# Antibody variants against the molybdopterin synthase sulfur carrier subunit

The target was the molybdopterin synthase sulfur carrier subunit of Pyrenophora tritici-repentis.

Target sequence (residues cited without a prefix): MAPGKAPAGHFSILYFAAASTFTGKTSEHLPAPVRARHVFTMLEERYPGIGDKVLSSCAVTVNLEYVDIGEEDAEQQIEEGDEVAIIPPVSSG

Starting antibody Fv (heavy chain H: and light chain L:, each numbered sequentially): VH: QVQLVQSGAEVKKPGASVKVSCKASGYTDSYNFINWMRQAPGQGLEWMGWILIIEGSTTYADKFQGRVTFTLDTSISTAYMELSRLRSDDTAVYYCARTDLFTLALEYWGQGTLVTVSS VL: DVVMTQSPLSLPVTLGQPASISCRSSQSLLDDDGDNLLHWYLQKPGQSPQLLIYLASNRASGVPDRFSGSGSGTDFTLKISRVEAEDVGVYYCMQVMERPLTFGQGTKLEIK

The predicted pose of the binder on its target:
Amino acid sequence: MAPGKAPAGHFSILYFAAASTFTGKTSEHLPAPVRARHVFTMLEERYPGIGDKVLSSCAVTVNLEYVDIGEEDAEQQIEEGDEVAIIPPVSSG
Amino acid sequence: QVQLVQSGAEVKKPGASVKVSCKASGYTDSYNFINWMRQAPGQGLEWMGWILIIEGSTTYADKFQGRVTFTLDTSISTAYMELSRLRSDDTAVYYCARTDLFTLALEYWGQGTLVTVSS
Amino acid sequence: DVVMTQSPLSLPVTLGQPASISCRSSQSLLDDDGDNLLHWYLQKPGQSPQLLIYLASNRASGVPDRFSGSGSGTDFTLKISRVEAEDVGVYYCMQVMERPLTFGQGTKLEIK
Repeated sequence: MAPGKAPAGHFSILYFAAASTFTGKTSEHLPAPVRARHVFTMLEERYPGIGDKVLSSCAVTVNLEYVDIGEEDAEQQIEEGDEVAIIPPVSSG
Repeated sequence: QVQLVQSGAEVKKPGASVKVSCKASGYTDSYNFINWMRQAPGQGLEWMGWILIIEGSTTYADKFQGRVTFTLDTSISTAYMELSRLRSDDTAVYYCARTDLFTLALEYWGQGTLVTVSS
Repeated sequence: DVVMTQSPLSLPVTLGQPASISCRSSQSLLDDDGDNLLHWYLQKPGQSPQLLIYLASNRASGVPDRFSGSGSGTDFTLKISRVEAEDVGVYYCMQVMERPLTFGQGTKLEIK
């Protein structure tokens, strides 16, 4: 099985650390194509509260490159077969 | 509960166009696909393509590319399929169906719309 | 395109007897999560298709437990343990691994 093979019309999303804990998953597939800014909206619909508790402080990558979902890269299109990672910050405490 | 109600049967002449509507009620999420299929008399099911509700982005099966257009009017929760340059072998029942987000199973189907193309 | 091949295409069955329908795909339908992206539908006479089995083996809501699905990769089977009169219709498998989404040819189940 090739890594990252998703169903037709979907991208793969990976959850690390607190994101994995909050969703109860390490990964799943979500519909594509979508604009990057809609990924967070989609996640909030699926996992109520994830925005405030996890996503507000996360880094996001698309195919291993960091993106600024809320700003410069909000209109970037996530394509079928893409891989998105949700990476909460490392605790500094 | 999602229900999909389609527009009524159509009789068309070759060369004309037809536009079929699919109105959703009991709606919940917008991150889903509305699929269009057709079924010629006595034949099997054929996928025509889909439209992703939140983005309005479309995918058409190659066979229909250039002749079919999917659109949405989100203000009335209605999807449309328009097929142009009709010919007699386009006579079929046309279905809309909503995909389950996770499995892509076609969980909710419209009742079907018979389009008859004859001289 | 992924080709879905059903057999048999016509399936006459005596009431109360078991029935079995095969569906083979031209490529594996396993995704990276280990799910088989294969669904089964029943289209009763004069009706829209209805979902019976999703992801090869899971019964949809309201589907009687006499229906079961099995298989993996390229070979899938739908079974009806005891055929009832209401089971008459055409059964379709469908793959959702790759676009375009494709159906098998259909298996017409009828009471003999």

All structures and effects on binding were predicted by computer, and none was measured.

1. The mutant H:p.Trp50Pro/L:p.Leu37Met/L:p.Leu101Met ranked lower than the starting design, which remained the running best. In CDR-H2, H:Trp50 had lain against the target's loop residues Ala8 and Gly9, whereas proline made no lasting contact. Nearby, H:Phe33 lost its packing on Gly9 and H:Leu52 on Pro31. Both methionines behaved much like the leucines they replaced, so a disturbance around the proline seemed the likeliest cause, although it was not tested alone.

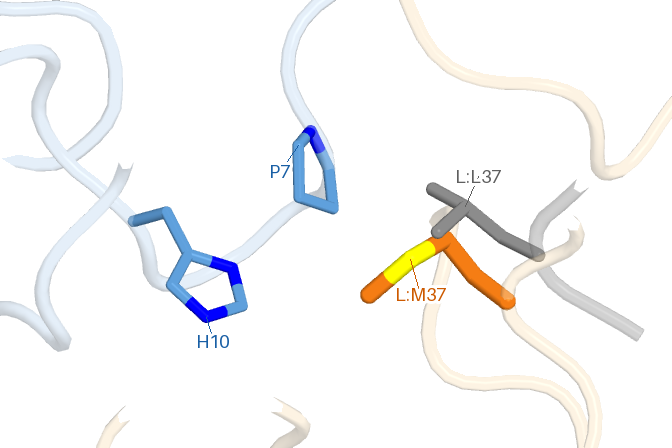
L:p.Leu37Met is shown beside Pro7 and His10, with the old side chain gray, the new one orange and target residues blue. Throughout, dashed lines are the polar contacts of just the one model drawn; the description keeps to bonds found in a majority of the models.

2. With H:p.Phe33Leu/L:p.Asp32Gln/L:p.Met97Tyr, the design ranked far lower and was dropped. H:Phe33 had covered target Gly9 and Pro31. L:Asp32 had hydrogen-bonded to His29 and the Lys5 backbone, while L:Met97 had rested on Lys5 and paired its backbone with that of Ala8. The mutant could not be placed reliably on the target, so its new contacts were unknown and no single replacement could be blamed.

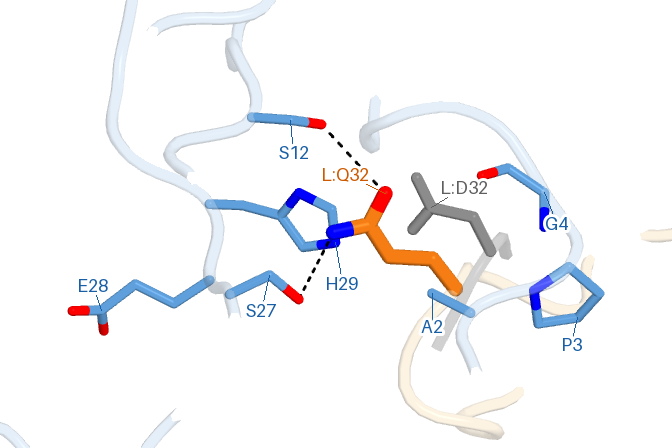
L:p.Asp32Gln is shown with target residues including Gly4, Ser12 and His29.

3. H:p.Ser57Val/L:p.Asp31Thr/L:p.Asp32Arg ranked about level with the starting design and was not kept. H:Val57 packed against target Pro33, which serine had only grazed, and L:Thr31 stayed peripheral. L:Arg32 exchanged the hydrogen bonds to Lys5 and His29 for a bond to the Ala2 backbone and a salt bridge with Glu83. Meanwhile, H:Glu55 lost its salt bridge to Arg35 and its hydrogen bond to His38. The gains and losses may have cancelled out.

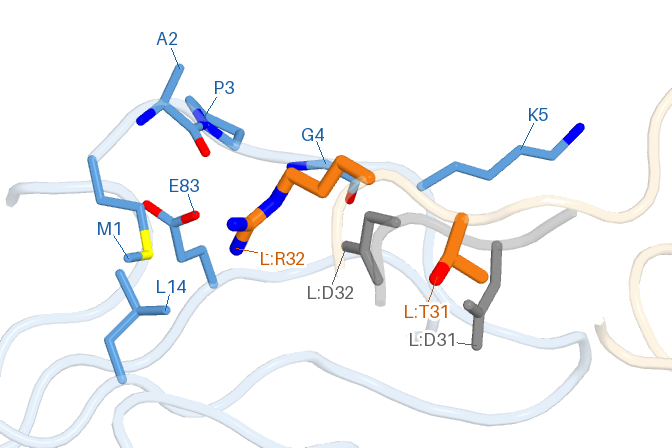
L:p.Asp32Arg/L:p.Asp31Thr is shown near target Met1 to Lys5 and Glu83.

4. The combination H:p.Phe102Asp/L:p.Asp32Ser/L:p.Arg99Leu ranked lower, leaving the starting design in place. Where H:Phe102 had packed against target Arg46, aspartate formed a salt bridge, though close to the like charge of Glu28. L:Ser32 kept the backbone bond to Lys5 but not the bond to His29. L:Leu99 touched Ala8 and, being uncharged, could not preserve arginine's salt bridge with Glu80. Either the repulsion or the lost polar contacts could have accounted for the decline.

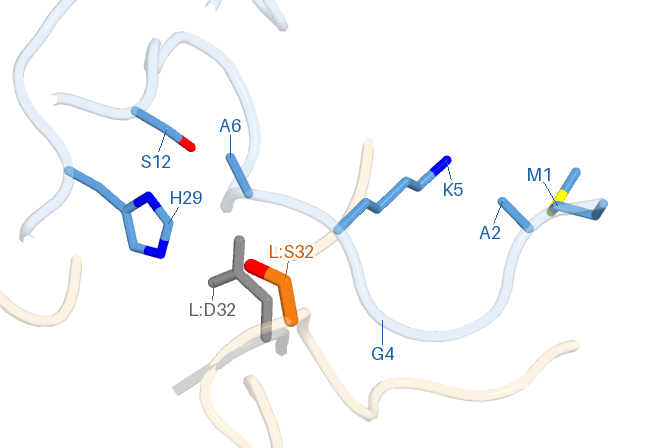
L:p.Asp32Ser is shown among target Gly4, Lys5, Ser12 and His29.

5. H:p.Asp29Ser/L:p.Asp32Ser/L:p.Asp33Gln ranked higher and became the running best. H:Asp29 had sat at the edge of Glu45, an acidic residue on a target helix, and serine hydrogen-bonded to it. Putting a neutral donor in place of a like charge plausibly helped. In CDR-L1, L:Ser32 retained the bonds to Lys5 and His29, while L:Gln33 reached the strand residues Ser27 and Glu28 where aspartate had rested on His29. L:Asp31 also gained a hydrogen bond to His29, so either chain could have contributed.

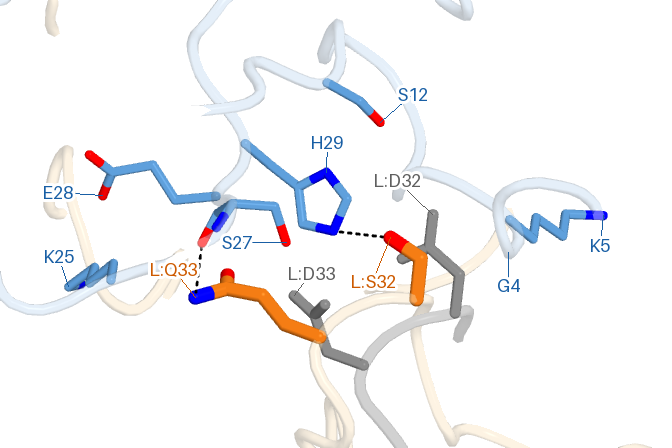
L:p.Asp32Ser/L:p.Asp33Gln is shown facing target Lys5, Ser27, Glu28 and His29.

6. On its own, H:p.Phe102Asp ranked higher than the running best and was carried forward. This CDR-H3 position went from laying an aromatic ring against target Arg46 to forming a salt bridge with it, suggesting that the arginine favored an opposite charge. The result also cast light on mutant 4. Two of its replacements had now appeared in higher-ranking designs, leaving L:p.Arg99Leu and the broken bridge to Glu80 as the main suspect.

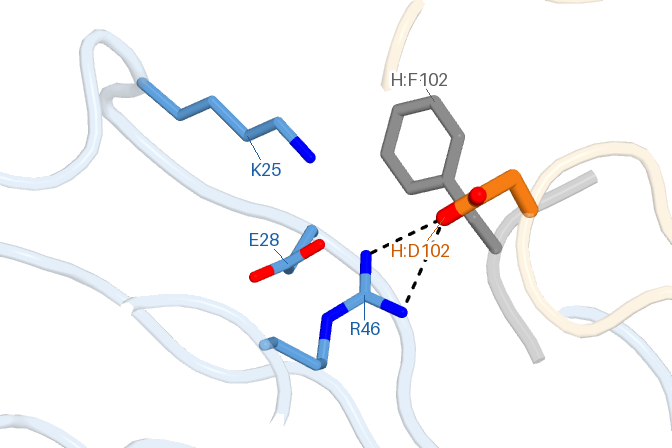
H:p.Phe102Asp is shown with target Lys25, Glu28 and Arg46.

7. The single replacement H:p.Tyr31Asp ranked lower and was discarded. Tyrosine had packed against target Met42 and Glu45. Aspartate contacted Pro31 and Met42 and paired with Arg46, but it also brought a negative charge up to Glu45. H:Tyr27 and H:Ser29 lost their hydrogen bonds to that glutamate, and H:Asp102 lost its bridge to Arg46. The new acid apparently repelled one target residue while competing for another that already had a partner.

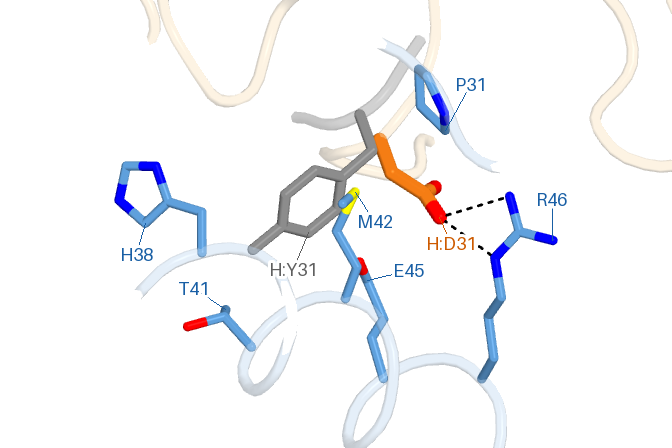
H:p.Tyr31Asp is shown beside target Pro31, Met42, Glu45 and Arg46.

8. H:p.Tyr31Gln/H:p.Ile34Thr/H:p.Leu101Ile also ranked lower, so mutant 6 remained the running best. H:Gln31 hydrogen-bonded to target Glu45, Arg46 and the Met42 backbone, yet the bonds from H:Tyr27 and H:Ser29 to Glu45 again disappeared. H:Ile101 only brushed the target where leucine had packed on Pro31 and Arg46, and H:Thr34, like the isoleucine before it, made no stable contact. New hydrogen bonds may have offered little when they displaced existing ones, though the looser packing could also have mattered.

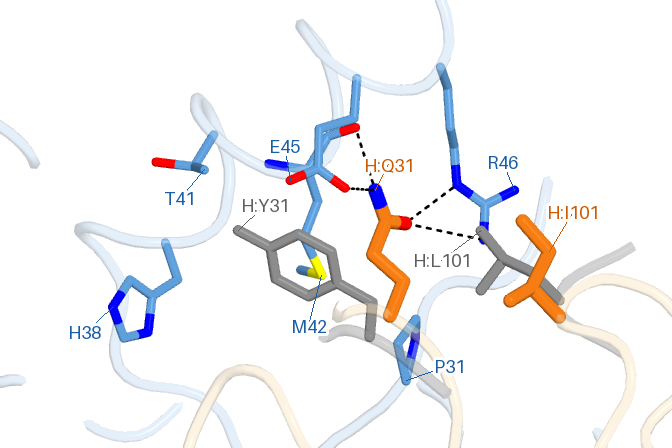
H:p.Tyr31Gln/H:p.Leu101Ile is shown with target Pro31, Met42, Glu45 and Arg46.

9. After H:p.Thr28Ile/L:p.Leu37Ile/L:p.Val96Thr, the ranking was essentially unchanged, and the running best stood. H:Ile28 stayed clear of the target, L:Ile37 rested on Pro7 as leucine had, and L:Thr96 skimmed Pro7 and Ala8 as valine had. Extra packing from L:Met97 and L:Glu98 brought no evident benefit. These positions seemed to tolerate side chains of roughly similar size.

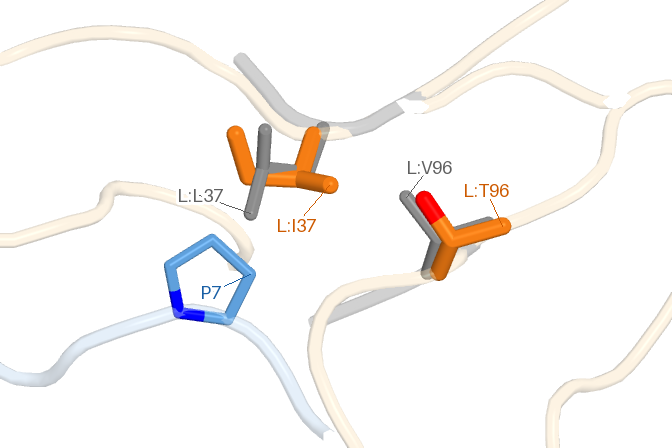
L:p.Leu37Ile/L:p.Val96Thr is shown next to target Pro7.

10. The mutant H:p.Leu101Glu/H:p.Leu104Phe/L:p.Leu37Ile ranked slightly higher and took over as the running best. H:Glu101 traded packing on target Pro31 and Arg46 for a salt bridge to Arg46. The larger ring of H:Phe104 kept leucine's contacts with Pro7 and His10 and extended to His29, although L:Gln33 lost its packing on Glu28 and His29. Since L:Ile37 still sat on Pro7 and had been part of a neutral mutant, the modest gain probably came from CDR-H3.

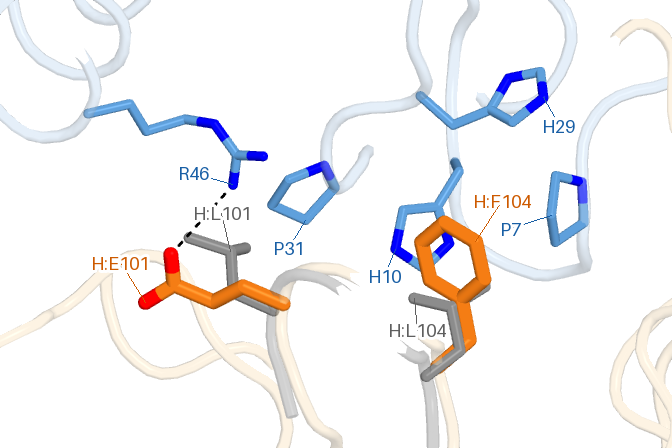
H:p.Leu104Phe/H:p.Leu101Glu is shown with target Pro7, His10, His29, Pro31 and Arg46.

11. H:p.Tyr31Gly/L:p.Val96Thr/L:p.Arg99Lys ranked slightly higher again and was retained. Glycine gave up tyrosine's packing on target His38, Thr41, Met42 and Glu45. In exchange, H:Ser30 hydrogen-bonded to Glu45 through both backbone and side chain, and H:Ile54 reached Thr41. Removing the ring may have let these neighbors settle against the helix without introducing a competing polar group. L:Thr96 preserved the backbone bond to Ala8 and L:Lys99 the salt bridge to Glu80, and their share of the gain could not be separated.

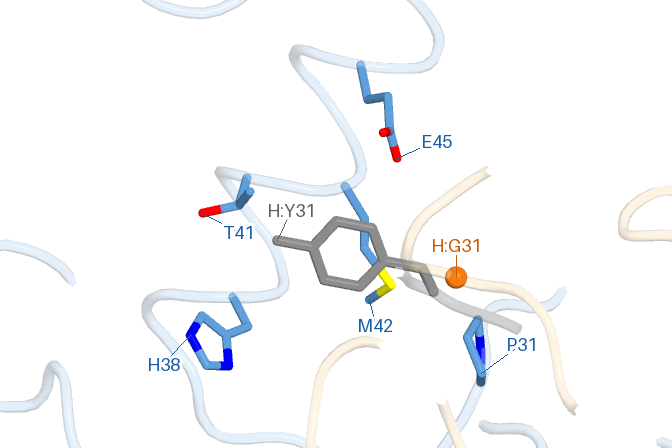
H:p.Tyr31Gly is shown facing target His38, Thr41, Met42 and Glu45.

12. H:p.Trp50Val/H:p.Asp102Tyr/L:p.Ser32Asp ranked on a par with the running best and was not adopted. H:Val50 lost tryptophan's contact with target Ala8 and Gly9, and H:Tyr102 packed against Arg46 instead of bridging to it. However, tyrosine also removed the like charge near Glu28, and L:Asp32 added hydrogen bonds to Ser12 and His29. These effects may have balanced, with H:Glu101 still available to Arg46. The result hinted that mutant 1 had suffered from more than the absence of tryptophan.

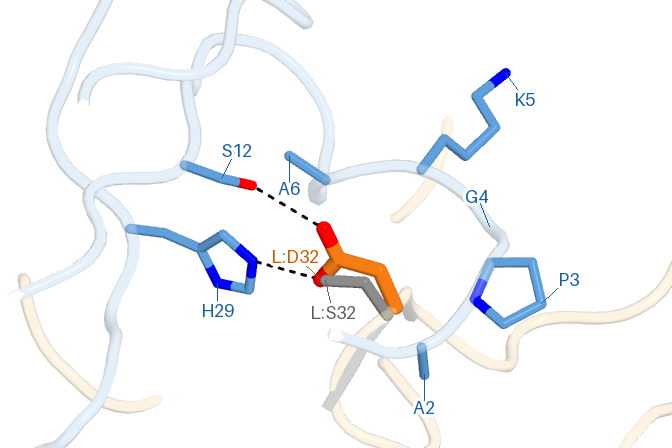
L:p.Ser32Asp is shown among target Gly4, Lys5, Ser12 and His29.

13. Introduced alone, H:p.Glu101Pro left the ranking about where it was, and glutamate stayed in the running best. Proline lost the packing and salt bridge with target Arg46, making only glancing contact there and at His29. H:Asp102 was still present, so one acidic partner for this arginine appeared to be enough.

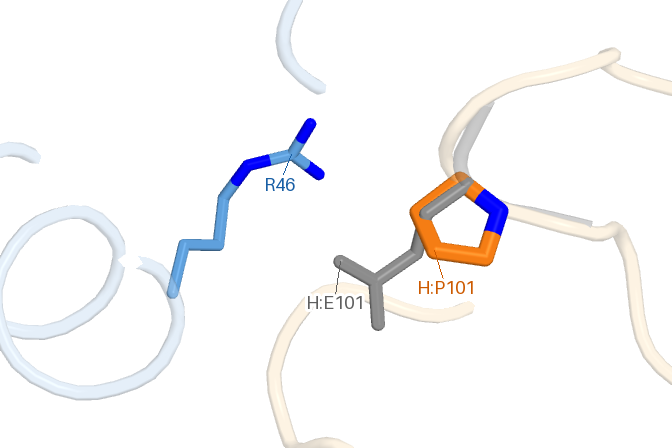
H:p.Glu101Pro is shown beside target Arg46.

14. With H:p.Thr28Ile/H:p.Thr58Pro, the design ranked slightly higher and became the running best. Neither threonine had made a lasting contact with the target. H:Ile28 only just reached Glu45, and H:Pro58 remained out of contact, so the interface did not explain this small gain.

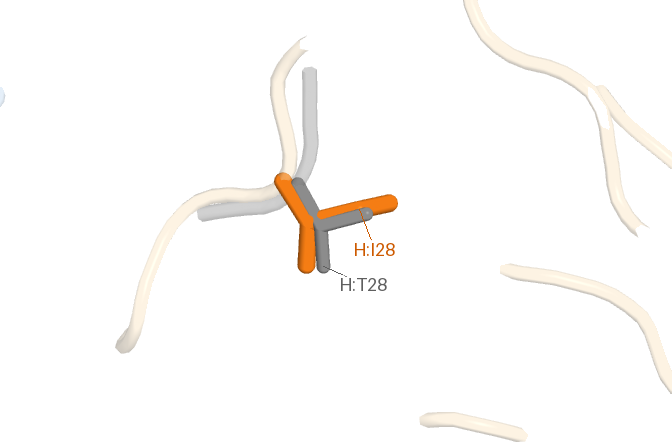
H:p.Thr28Ile is shown with no target residue near enough to be drawn.

15. The pair H:p.Thr103Ser/L:p.Leu30Val ranked much the same as the running best and was set aside. Neither position engaged the target before or after being shortened. Elsewhere, L:Gln33 exchanged a hydrogen bond to the Ser27 backbone for packing on His29, and H:Asp102 lost its salt bridge to Arg46. With H:Glu101 in place, that loss fitted the idea that either acid could cover for the other.

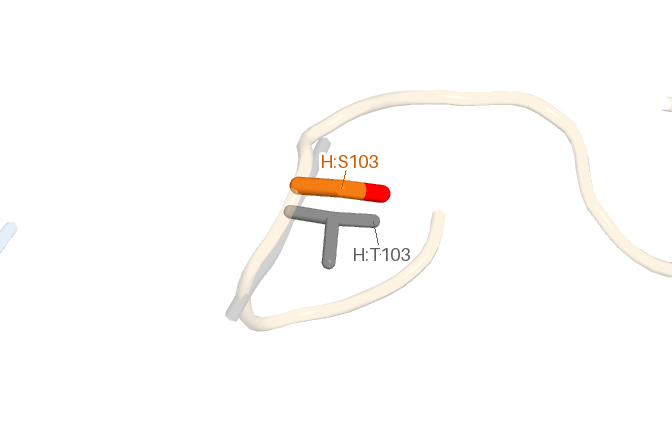
H:p.Thr103Ser is shown with no target residue within drawing distance.

16. H:p.Ile54Ser/H:p.Glu55Gln/H:p.Phe104Lys ranked far lower and was rejected. H:Ile54 had nestled against target His38, Thr41 and Met42, and the small, polar serine lost that patch. H:Glu55 had formed a salt bridge with Arg35 and hydrogen bonds to its backbone and to His38, whereas neutral glutamine merely grazed Pro33 and Val34. H:Lys104 still lay on Pro7 and His10 but no longer on His29. Losing both nonpolar and charged contacts in CDR-H2 was the likeliest cause, although no replacement was isolated.

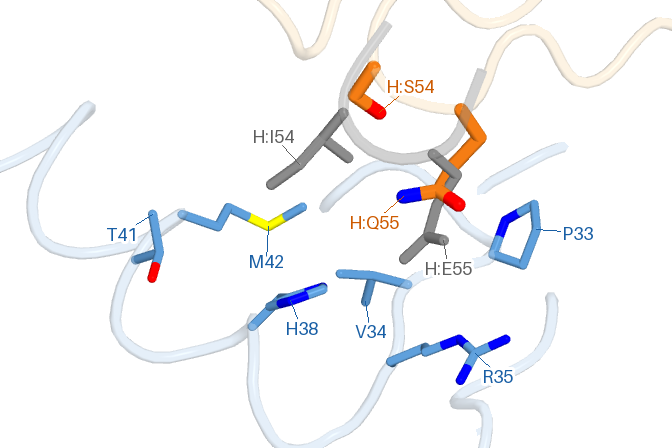
H:p.Glu55Gln/H:p.Ile54Ser is shown with target Val34, Arg35, His38, Thr41 and Met42.

Mutant 14 was the best design overall, combining the replacements of mutants 5, 6, 10, 11 and 14. It ranked far higher than the starting design in predicted binding, and its interface was modelled with confidence.

Final sequence: VH: QVQLVQSGAEVKKPGASVKVSCKASGYISSGNFINWMRQAPGQGLEWMGWILIIEGSPTYADKFQGRVTFTLDTSISTAYMELSRLRSDDTAVYYCARTDEDTFALEYWGQGTLVTVSS VL: DVVMTQSPLSLPVTLGQPASISCRSSQSLLDSQGDNILHWYLQKPGQSPQLLIYLASNRASGVPDRFSGSGSGTDFTLKISRVEAEDVGVYYCMQTMEKPLTFGQGTKLEIK

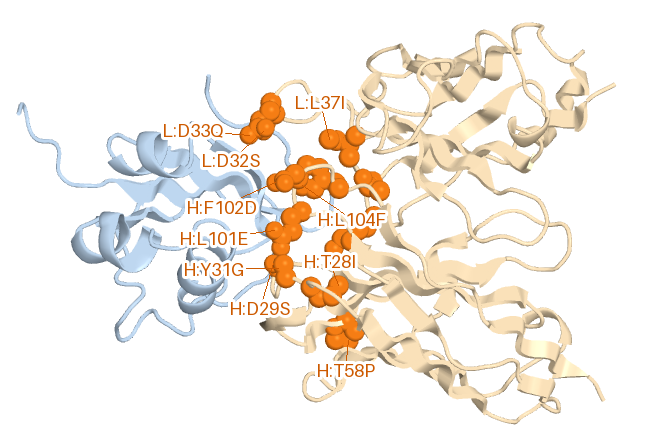
The whole final complex is shown with the target pale blue, the antibody pale orange and side chains that differ from the start as orange spheres.

Taken together, the predictions favored matching the target's charges. Arg46 was best served by an acid at H:102 or H:101, with little apparent gain from having both. Arg35 paired with H:Glu55, and Glu80 with arginine or lysine at L:99. Glu45 suited the neutral hydrogen-bond donors H:Tyr27, H:Ser29 and H:Ser30, with either tyrosine or glycine at H:31.

The favored nonpolar contacts were H:Ile54 on the helix around Met42, H:Phe33 and H:Leu52 on Pro31, and H:Phe104 across Pro7, His10 and His29. The target's N-terminal loop was held by an aliphatic residue at L:37 and by backbone hydrogen bonds from L:96, L:97 and a serine or aspartate at L:32.

The predictions argued against an acid at H:31, next to Glu45, and against polar groups that displaced existing bonds. Less certainly, because these replacements came in groups, they disfavored proline at H:50, removing the positive charge at L:99, stripping the contacts of H:Ile54 and H:Glu55, and altering H:Phe33, L:Asp32 and L:Met97 together.